# Fitting a nanobody to the loops of a short-chain dehydrogenase

A surface that mixes charged side chains, hydrophobic side chains and exposed backbone poses an awkward chemical problem. Burying the greasy parts can also strip water from the polar groups beside them, which then need new partners. The site here was such a surface, built mostly from loops, on an actinomycete NAD(P)-dependent dehydrogenase of the short-subunit alcohol dehydrogenase family.

Target sequence: MPSVIVVGVGPGIGTSVARRFAREGFTVGLIARREETVAAAAEAVGGTTWTRTADATDEKALRAALRAFVDEHGTPDVVVYNAAIIRTDEPGELDQQTMLDTYAVNVVGAITTAGELLPEMTGTFVVTSGMVRPDPALTSLSLGKVGVRGLVELLNAWRPEVHTASVTVGGPVEPGGPWDPDEIAEHYWELHTGAVTDREVRHGC

Starting nanobody (VHH, 115 residues): QLQLVESGGGLVQAGGSMRLSCAASRNFGDYYVGWHRQAPGKQRELVAKILGEFITYADSVKGRFTISRDNTKNTVYLQMNSLKVEDTAVYYCAAENSYDGETYWGQGTQVTVSS

Predicted structure:
Amino acid sequence: MPSVIVVGVGPGIGTSVARRFAREGFTVGLIARREETVAAAAEAVGGTTWTRTADATDEKALRAALRAFVDEHGTPDVVVYNAAIIRTDEPGELDQQTMLDTYAVNVVGAITTAGELLPEMTGTFVVTSGMVRPDPALTSLSLGKVGVRGLVELLNAWRPEVHTASVTVGGPVEPGGPWDPDEIAEHYWELHTGAVTDREVRHGC
Amino acid sequence: QLQLVESGGGLVQAGGSMRLSCAASRNFGDYYVGWHRQAPGKQRELVAKILGEFITYADSVKGRFTISRDNTKNTVYLQMNSLKVEDTAVYYCAAENSYDGETYWGQGTQVTVSS
Repeated sequence: MPSVIVVGVGPGIGTSVARRFAREGFTVGLIARREETVAAAAEAVGGTTWTRTADATDEKALRAALRAFVDEHGTPDVVVYNAAIIRTDEPGELDQQTMLDTYAVNVVGAITTAGELLPEMTGTFVVTSGMVRPDPALTSLSLGKVGVRGLVELLNAWRPEVHTASVTVGGPVEPGGPWDPDEIAEHYWELHTGAVTDREVRHGC
Repeated sequence: QLQLVESGGGLVQAGGSMRLSCAASRNFGDYYVGWHRQAPGKQRELVAKILGEFITYADSVKGRFTISRDNTKNTVYLQMNSLKVEDTAVYYCAAENSYDGETYWGQGTQVTVSS
């Protein structure tokens, strides 16, 4: 049975992506930091879901959650890294620890996820991206998304057997708006099926 | 745990102005912030939301309302001008943590617009 893991399965893009794959009969792994978040996502997705809590900043916990999925369901066909901290901050006011904490979620968690899974995968790894134009009011997020774009290139070079791509979202996610999470989720499906072979898919940028 | 306290509501005549404030108990830089409102017998609706340079307004308030935030004061504001009777509602401040997926709500402040 085909399978997908969604790391960062909040109520927006993460849940919509999970539901999109569940509609196609995929086994869907749902990972988020909080039990309430994974429970709400599982209810919204429906069908048979696998759930775990893990904080993306806790490398051991994240690796253990990913490994538990593989032990139970085998190597996934698709992995989605969607976890992010979105923070209002400016360069002159952003302290070192805050920058490191946001980078741990926005970039390093994706590295941890890729490092655990990509050596045994041949499918697709998708990272949710944004901030094509950096915004000084969103400094930590902007730098994180620069890091994610670089990571996509590195992972394709490191594991060319896996199609690694970003879905780059141009603005705030809102149902019914120009950045509708259900419309955005379609890109993740198209990257899986090979209908889109690009390394970056932009939505409303 | 983030706590939000709205202030500035009250009674105002149609055509008047009012400014709402929402004070956060600690730094809320990790949060999307915005204002919602709920009129009697209606569902809560988004009024305005701010994220970096992106500001979203409900169609019914565009051109009349302005959202802003001051991270140094941990405060978000809603300036409401050209008020209409239809703007009568309880106004709620909301903050959503993008990583947790959790939304925090204030207790609300009543805005009543009389004709």

All structures and effects on binding were computed, and none was measured. Residues are numbered sequentially along each chain, not by an antibody scheme. Every replacement was in the nanobody, and each mutant was built on and compared with the working design, the best one up to that point.

## The CDR2 and CDR3 loops

G52Y + S98D was expected to be a weaker binder than the start. It put a large ring in place of a CDR2 glycine and added a negative charge to CDR3. Neither the start nor this mutant could be placed reliably on the target, so contacts offered no explanation, and neither replacement could be blamed alone.

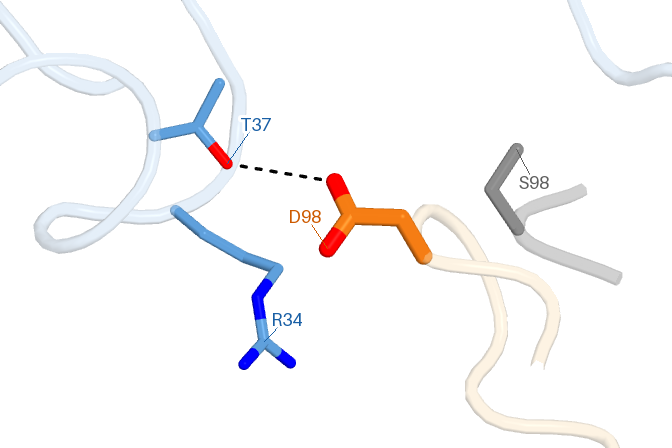
S98D near target R34 and T37, with the old binder laid onto the new pose, the old side chain gray, the new one orange and target residues blue. Here and below, any dashes link polar atoms that lie close in one sampled model; some don't hold up in repeat predictions, and the text doesn't count them.

G101Y, in CDR3, underperformed in silico. Tyrosine adds bulk and restricts the backbone more than glycine does, but with the binding mode still uncertain, the cause stayed open.

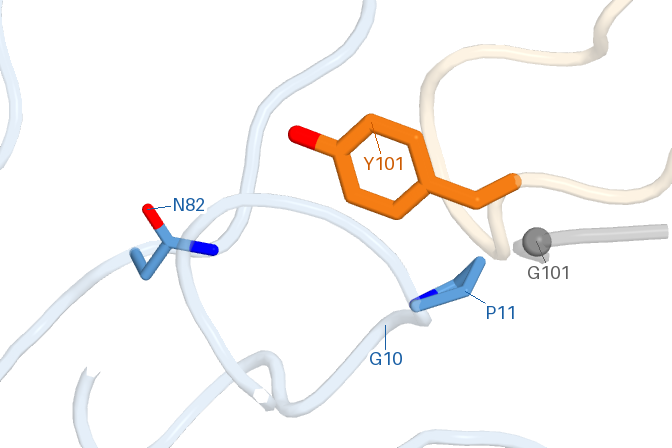
G101Y with target G10, P11 and N82.

S98L + D100K was predicted to be harmful. The pair exchanged a small hydroxyl side chain for a hydrophobic one and reversed a charge in CDR3. Again there was no trustworthy complex to interpret.

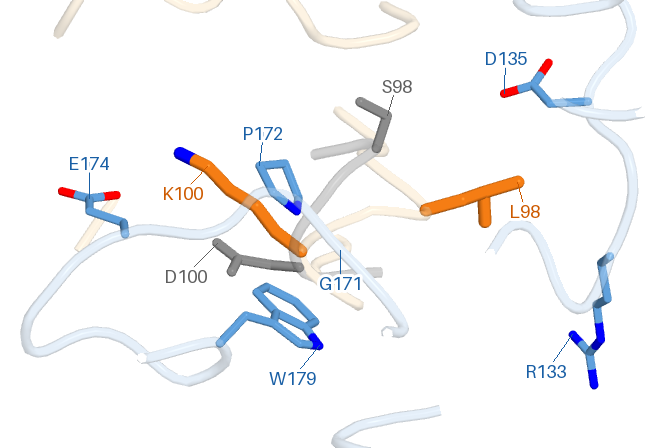
S98L + D100K, with the old binder laid onto the new pose, near target R133, D135, P172, E174 and W179.

S98I alone was computed to be unfavorable. Its placement was also unresolved, although the result suggested that a branched hydrocarbon was a poor substitute for this serine. The start remained the working design.

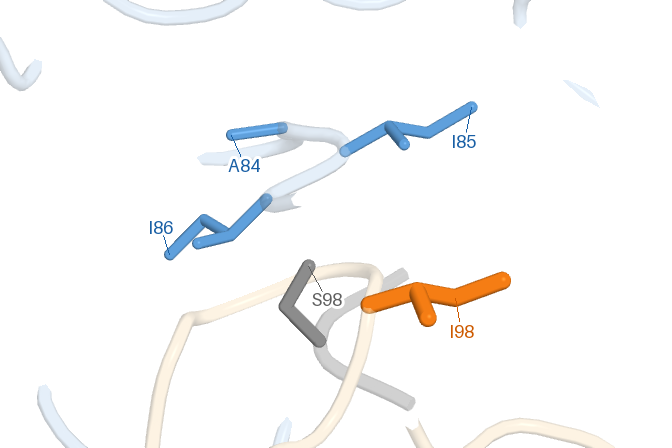
S98I beside target A84, I85 and I86.

## The CDR1 edge

N27Y left predicted binding about the same. The mutant did adopt a defined pose, with the tyrosine against target R87 and hydrogen bonded to the backbone of target T88. Those contacts brought no clear advantage, and the replacement was not kept.

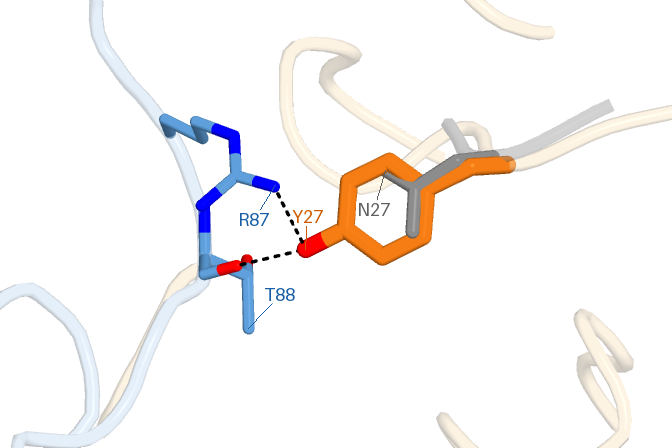
N27Y beside target R87 and T88.

G29N outperformed the start in silico and became the working design. Where the glycine had no dependable placement, the asparagine lay against target R87 and paired backbone to backbone with target T88, while its side chain also bonded to the T88 backbone. Such hydrogen bonds are directional, so they plausibly fixed the register of CDR1 along the target loop.

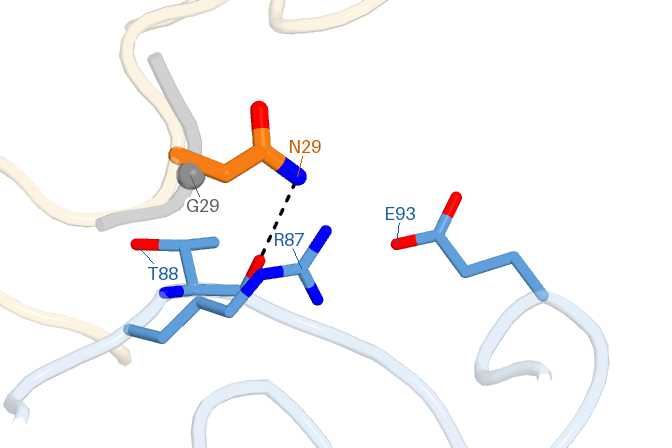
G29N with target R87, T88 and E93.

## The CDR3 and CDR2 flanks

G101Y, now on the G29N background, was predicted to be harmless but no help. The glycine had only grazed target P11 and T37, whereas the ring rested on both and on target G10. The contacts did not explain why the extra packing gained nothing, and glycine stayed.

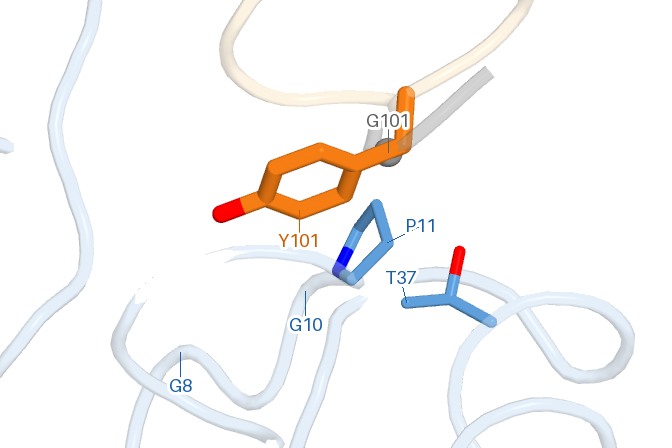
G101Y with target G8, G10, P11 and T37.

E53I was about as likely to bind as the working design, by the model. The CDR2 glutamate had touched target D135 and bonded to it through its own backbone, bringing like charges together. Isoleucine kept the packing without the repulsion, but that hydrogen bond disappeared, as did the bond from nanobody S98 to the backbone of target A84. Gains and losses may have cancelled, and the mutant was set aside.

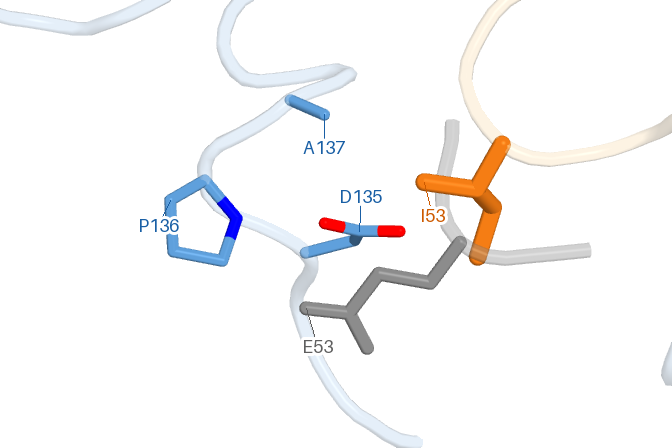
E53I near target D135, P136 and A137.

D30K + L51F was expected to be a far weaker binder. Nanobody D30 had lain against target R87, and L51 against target I86, L138 and P172, but the mutant had no credible docking geometry. Lysine beside arginine could repel, and phenylalanine could overfill the leucine's space, though the two effects could not be separated.

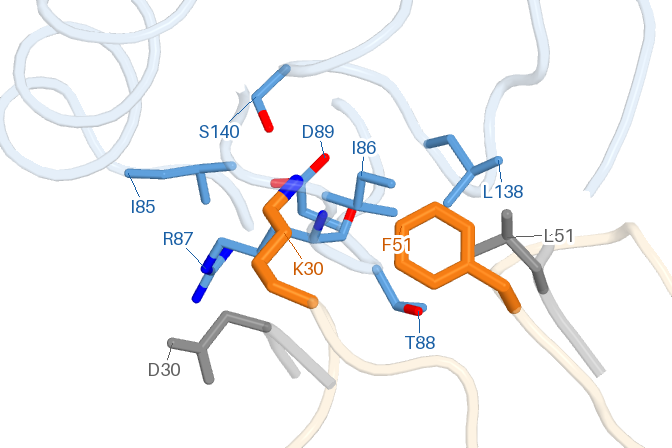
D30K + L51F laid onto the earlier design's pose, near target I86, R87, T88 and L138.

G52R was computed to be strongly unfavorable. The glycine had just brushed target D135, A137 and L138, and with arginine the model no longer settled on a complex. Despite the nearby acid, this position may lack room for a long side chain or need glycine's backbone freedom, which would also fit the earlier mutant containing G52Y.

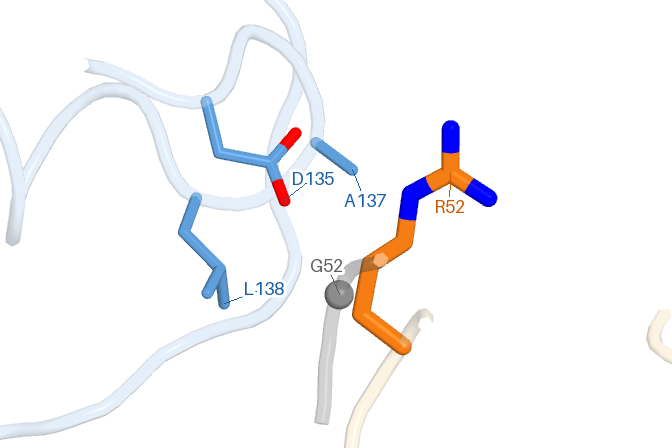
G52R with target D135, A137 and L138.

S98Y made the nanobody less likely to bind, by the model. The serine had touched target I86 and hydrogen bonded to the backbone of target A84 and I86. Tyrosine packed against those residues but bonded instead to the side chain and backbone of target N82, while nanobody F54 gained contact with target L138. The serine's close-range bonds were probably worth more, consistent with the other replacements at this position.

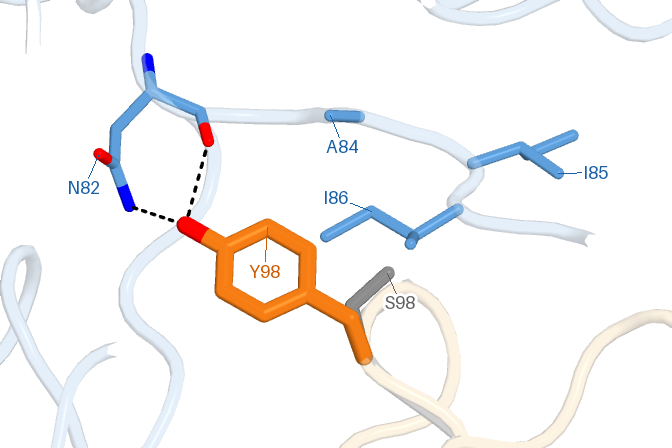
S98Y with target N82, A84, I85 and I86.

E53N + S98I underperformed badly in silico. Nanobody E53 had bonded through its backbone to target D135, and S98 to the target backbone at A84 and I86, whereas the mutant could not be positioned with confidence. Isoleucine has no hydroxyl to stand in for the serine's, which made it a suspect, but E53N may have contributed.

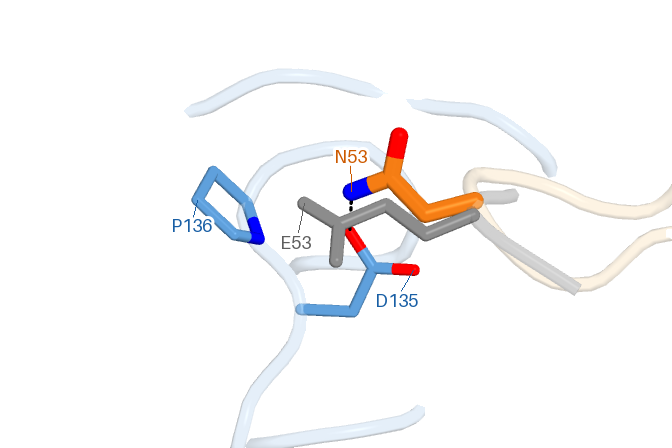
E53N near target D135 and P136.

D100N was predicted to be very harmful. The aspartate had formed a salt bridge with target R33, leaned on target R34 and bonded through its backbone to target T37. Asparagine has nearly the same shape, yet the defined pose was lost, pointing to the negative charge as the important feature beside these arginines. The working design still carried only G29N.

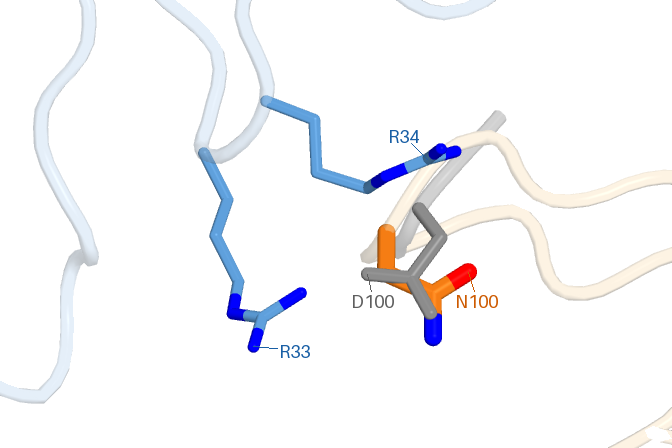
D100N beside target R33 and R34.

## Aromatic positions around the interface

Y31H was computed to be favorable and joined the working design. The CDR1 tyrosine had only skimmed target I86, and histidine made no persistent target contact. The changes lay in CDR2, where E53 gained packing on target L138, and F54 on target I86 and L138. Meanwhile nanobody K49 lost its salt bridge to target E174, L51 left target L138, and E53 lost its backbone bond to target D135. The smaller ring may have let CDR2 reseat, but this mixed exchange gave no firm explanation.

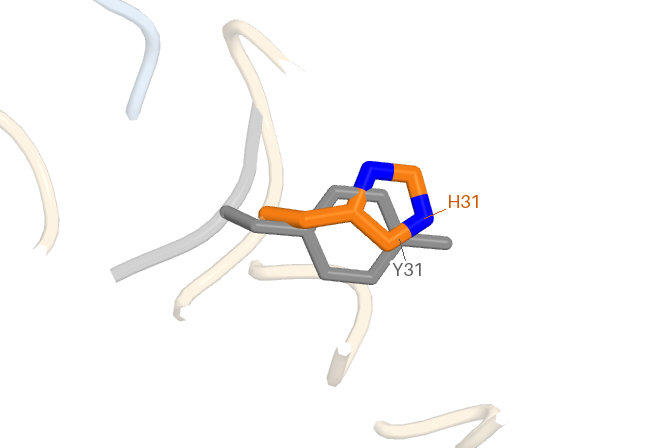
Y31H, with no target residue close enough to be drawn.

E53I + G101Y was expected to be a stronger binder, and both replacements were carried forward. Isoleucine kept the glutamate's contact with target L138 while removing the like charge near target D135. Glycine 101 had made only glancing contact with target R34, whereas tyrosine covered target G10, P11 and T37. Nanobody K49 also regained its salt bridge to target E174, and Y99 gained packing on target A84. Each replacement had been neutral alone on the G29N background, so the gain may have depended on their combination, on H31, or on both.

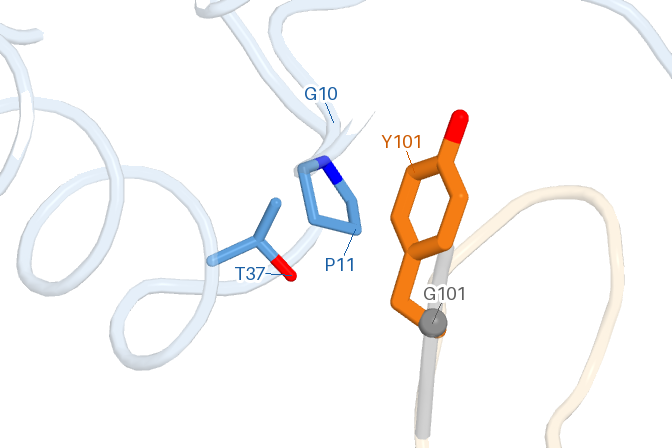
G101Y against target G10, P11 and T37.

With D30G + F54Y, the nanobody was far less likely to bind, by the model. The aspartate's packing on target R87 dwindled to a faint touch of glycine on target I86 and R87. Nanobody F54 had sat among target I86, L138, L141 and P172, while tyrosine kept L138 and P172, lost I86 and L141, and met target M131. Removing an acid beside arginine and bringing a hydroxyl to a hydrophobic patch could each have been costly, but neither was tested alone.

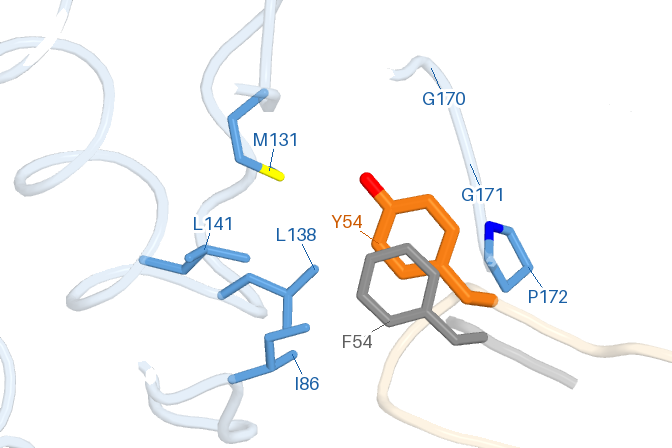
F54Y among target I86, M131, L138, L141 and P172.

Y99W underperformed in silico. The tyrosine had packed among target R33, D55, A84, I85 and V105, hydrogen bonding to target D55 and the backbone of target A56. Tryptophan kept most of that packing, exchanging target A84 for T57, but made neither bond. The pocket apparently preferred a ring tipped with a hydroxyl to a larger aromatic surface.

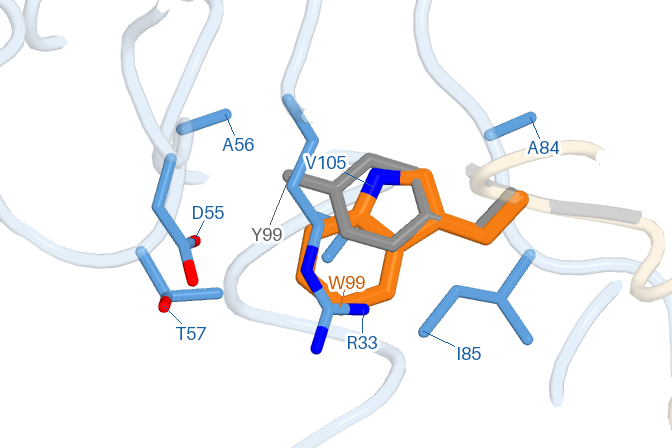
Y99W among target R33, D55, A56, T57, A84, I85 and V105.

## The interface as a whole

The best design was G29N + Y31H + E53I + G101Y. It had a confidently modelled interface and was expected to be a far stronger binder than the start.

Final sequence: QLQLVESGGGLVQAGGSMRLSCAASRNFNDHYVGWHRQAPGKQRELVAKILGIFITYADSVKGRFTISRDNTKNTVYLQMNSLKVEDTAVYYCAAENSYDYETYWGQGTQVTVSS

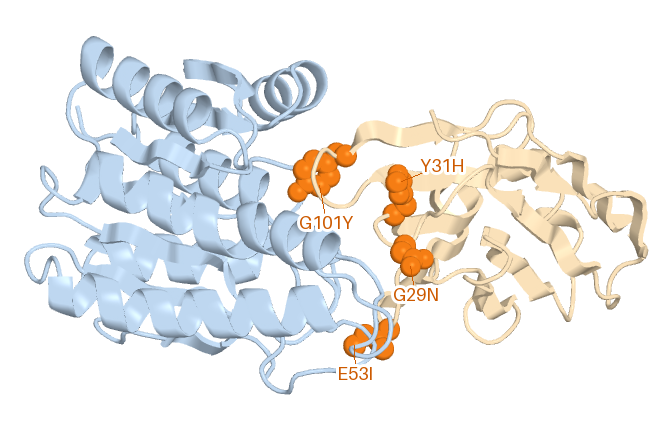
The whole final complex, with the target pale blue, the nanobody pale orange and the side chains that differ from the start as orange spheres.

The predictions favored a binder that held the target's A84 to T88 loop through backbone hydrogen bonds and close packing. On the nanobody, that meant asparagine at 29 bonding to target T88, supported by framework N71, aspartate at 30 against target R87, and a small serine at 98 bonding to target I86. CDR3 also did best with tyrosine at 99, reaching target D55 and A56, and a negative charge at 100 facing target R33.

In CDR2, the model favored hydrophobic L51 and F54 against target I86, with F54 extending to target L138, L141 and P172, and glycine retained at 52. Nanobody K49 and T56 supplied polar partners for target E174. Isoleucine at 53 and tyrosine at 101 were predicted to help only when introduced together, in a design that already had histidine at 31.

The changes to avoid, by these predictions, were bulk at nanobody positions 52 or 98, loss of the charge at 100, and tryptophan at 99. The paired replacements that removed D30 while enlarging L51 or adding a hydroxyl to F54 were also strongly disfavored. Extra size was computed to be no substitute for a side chain that already matched the target's polar groups.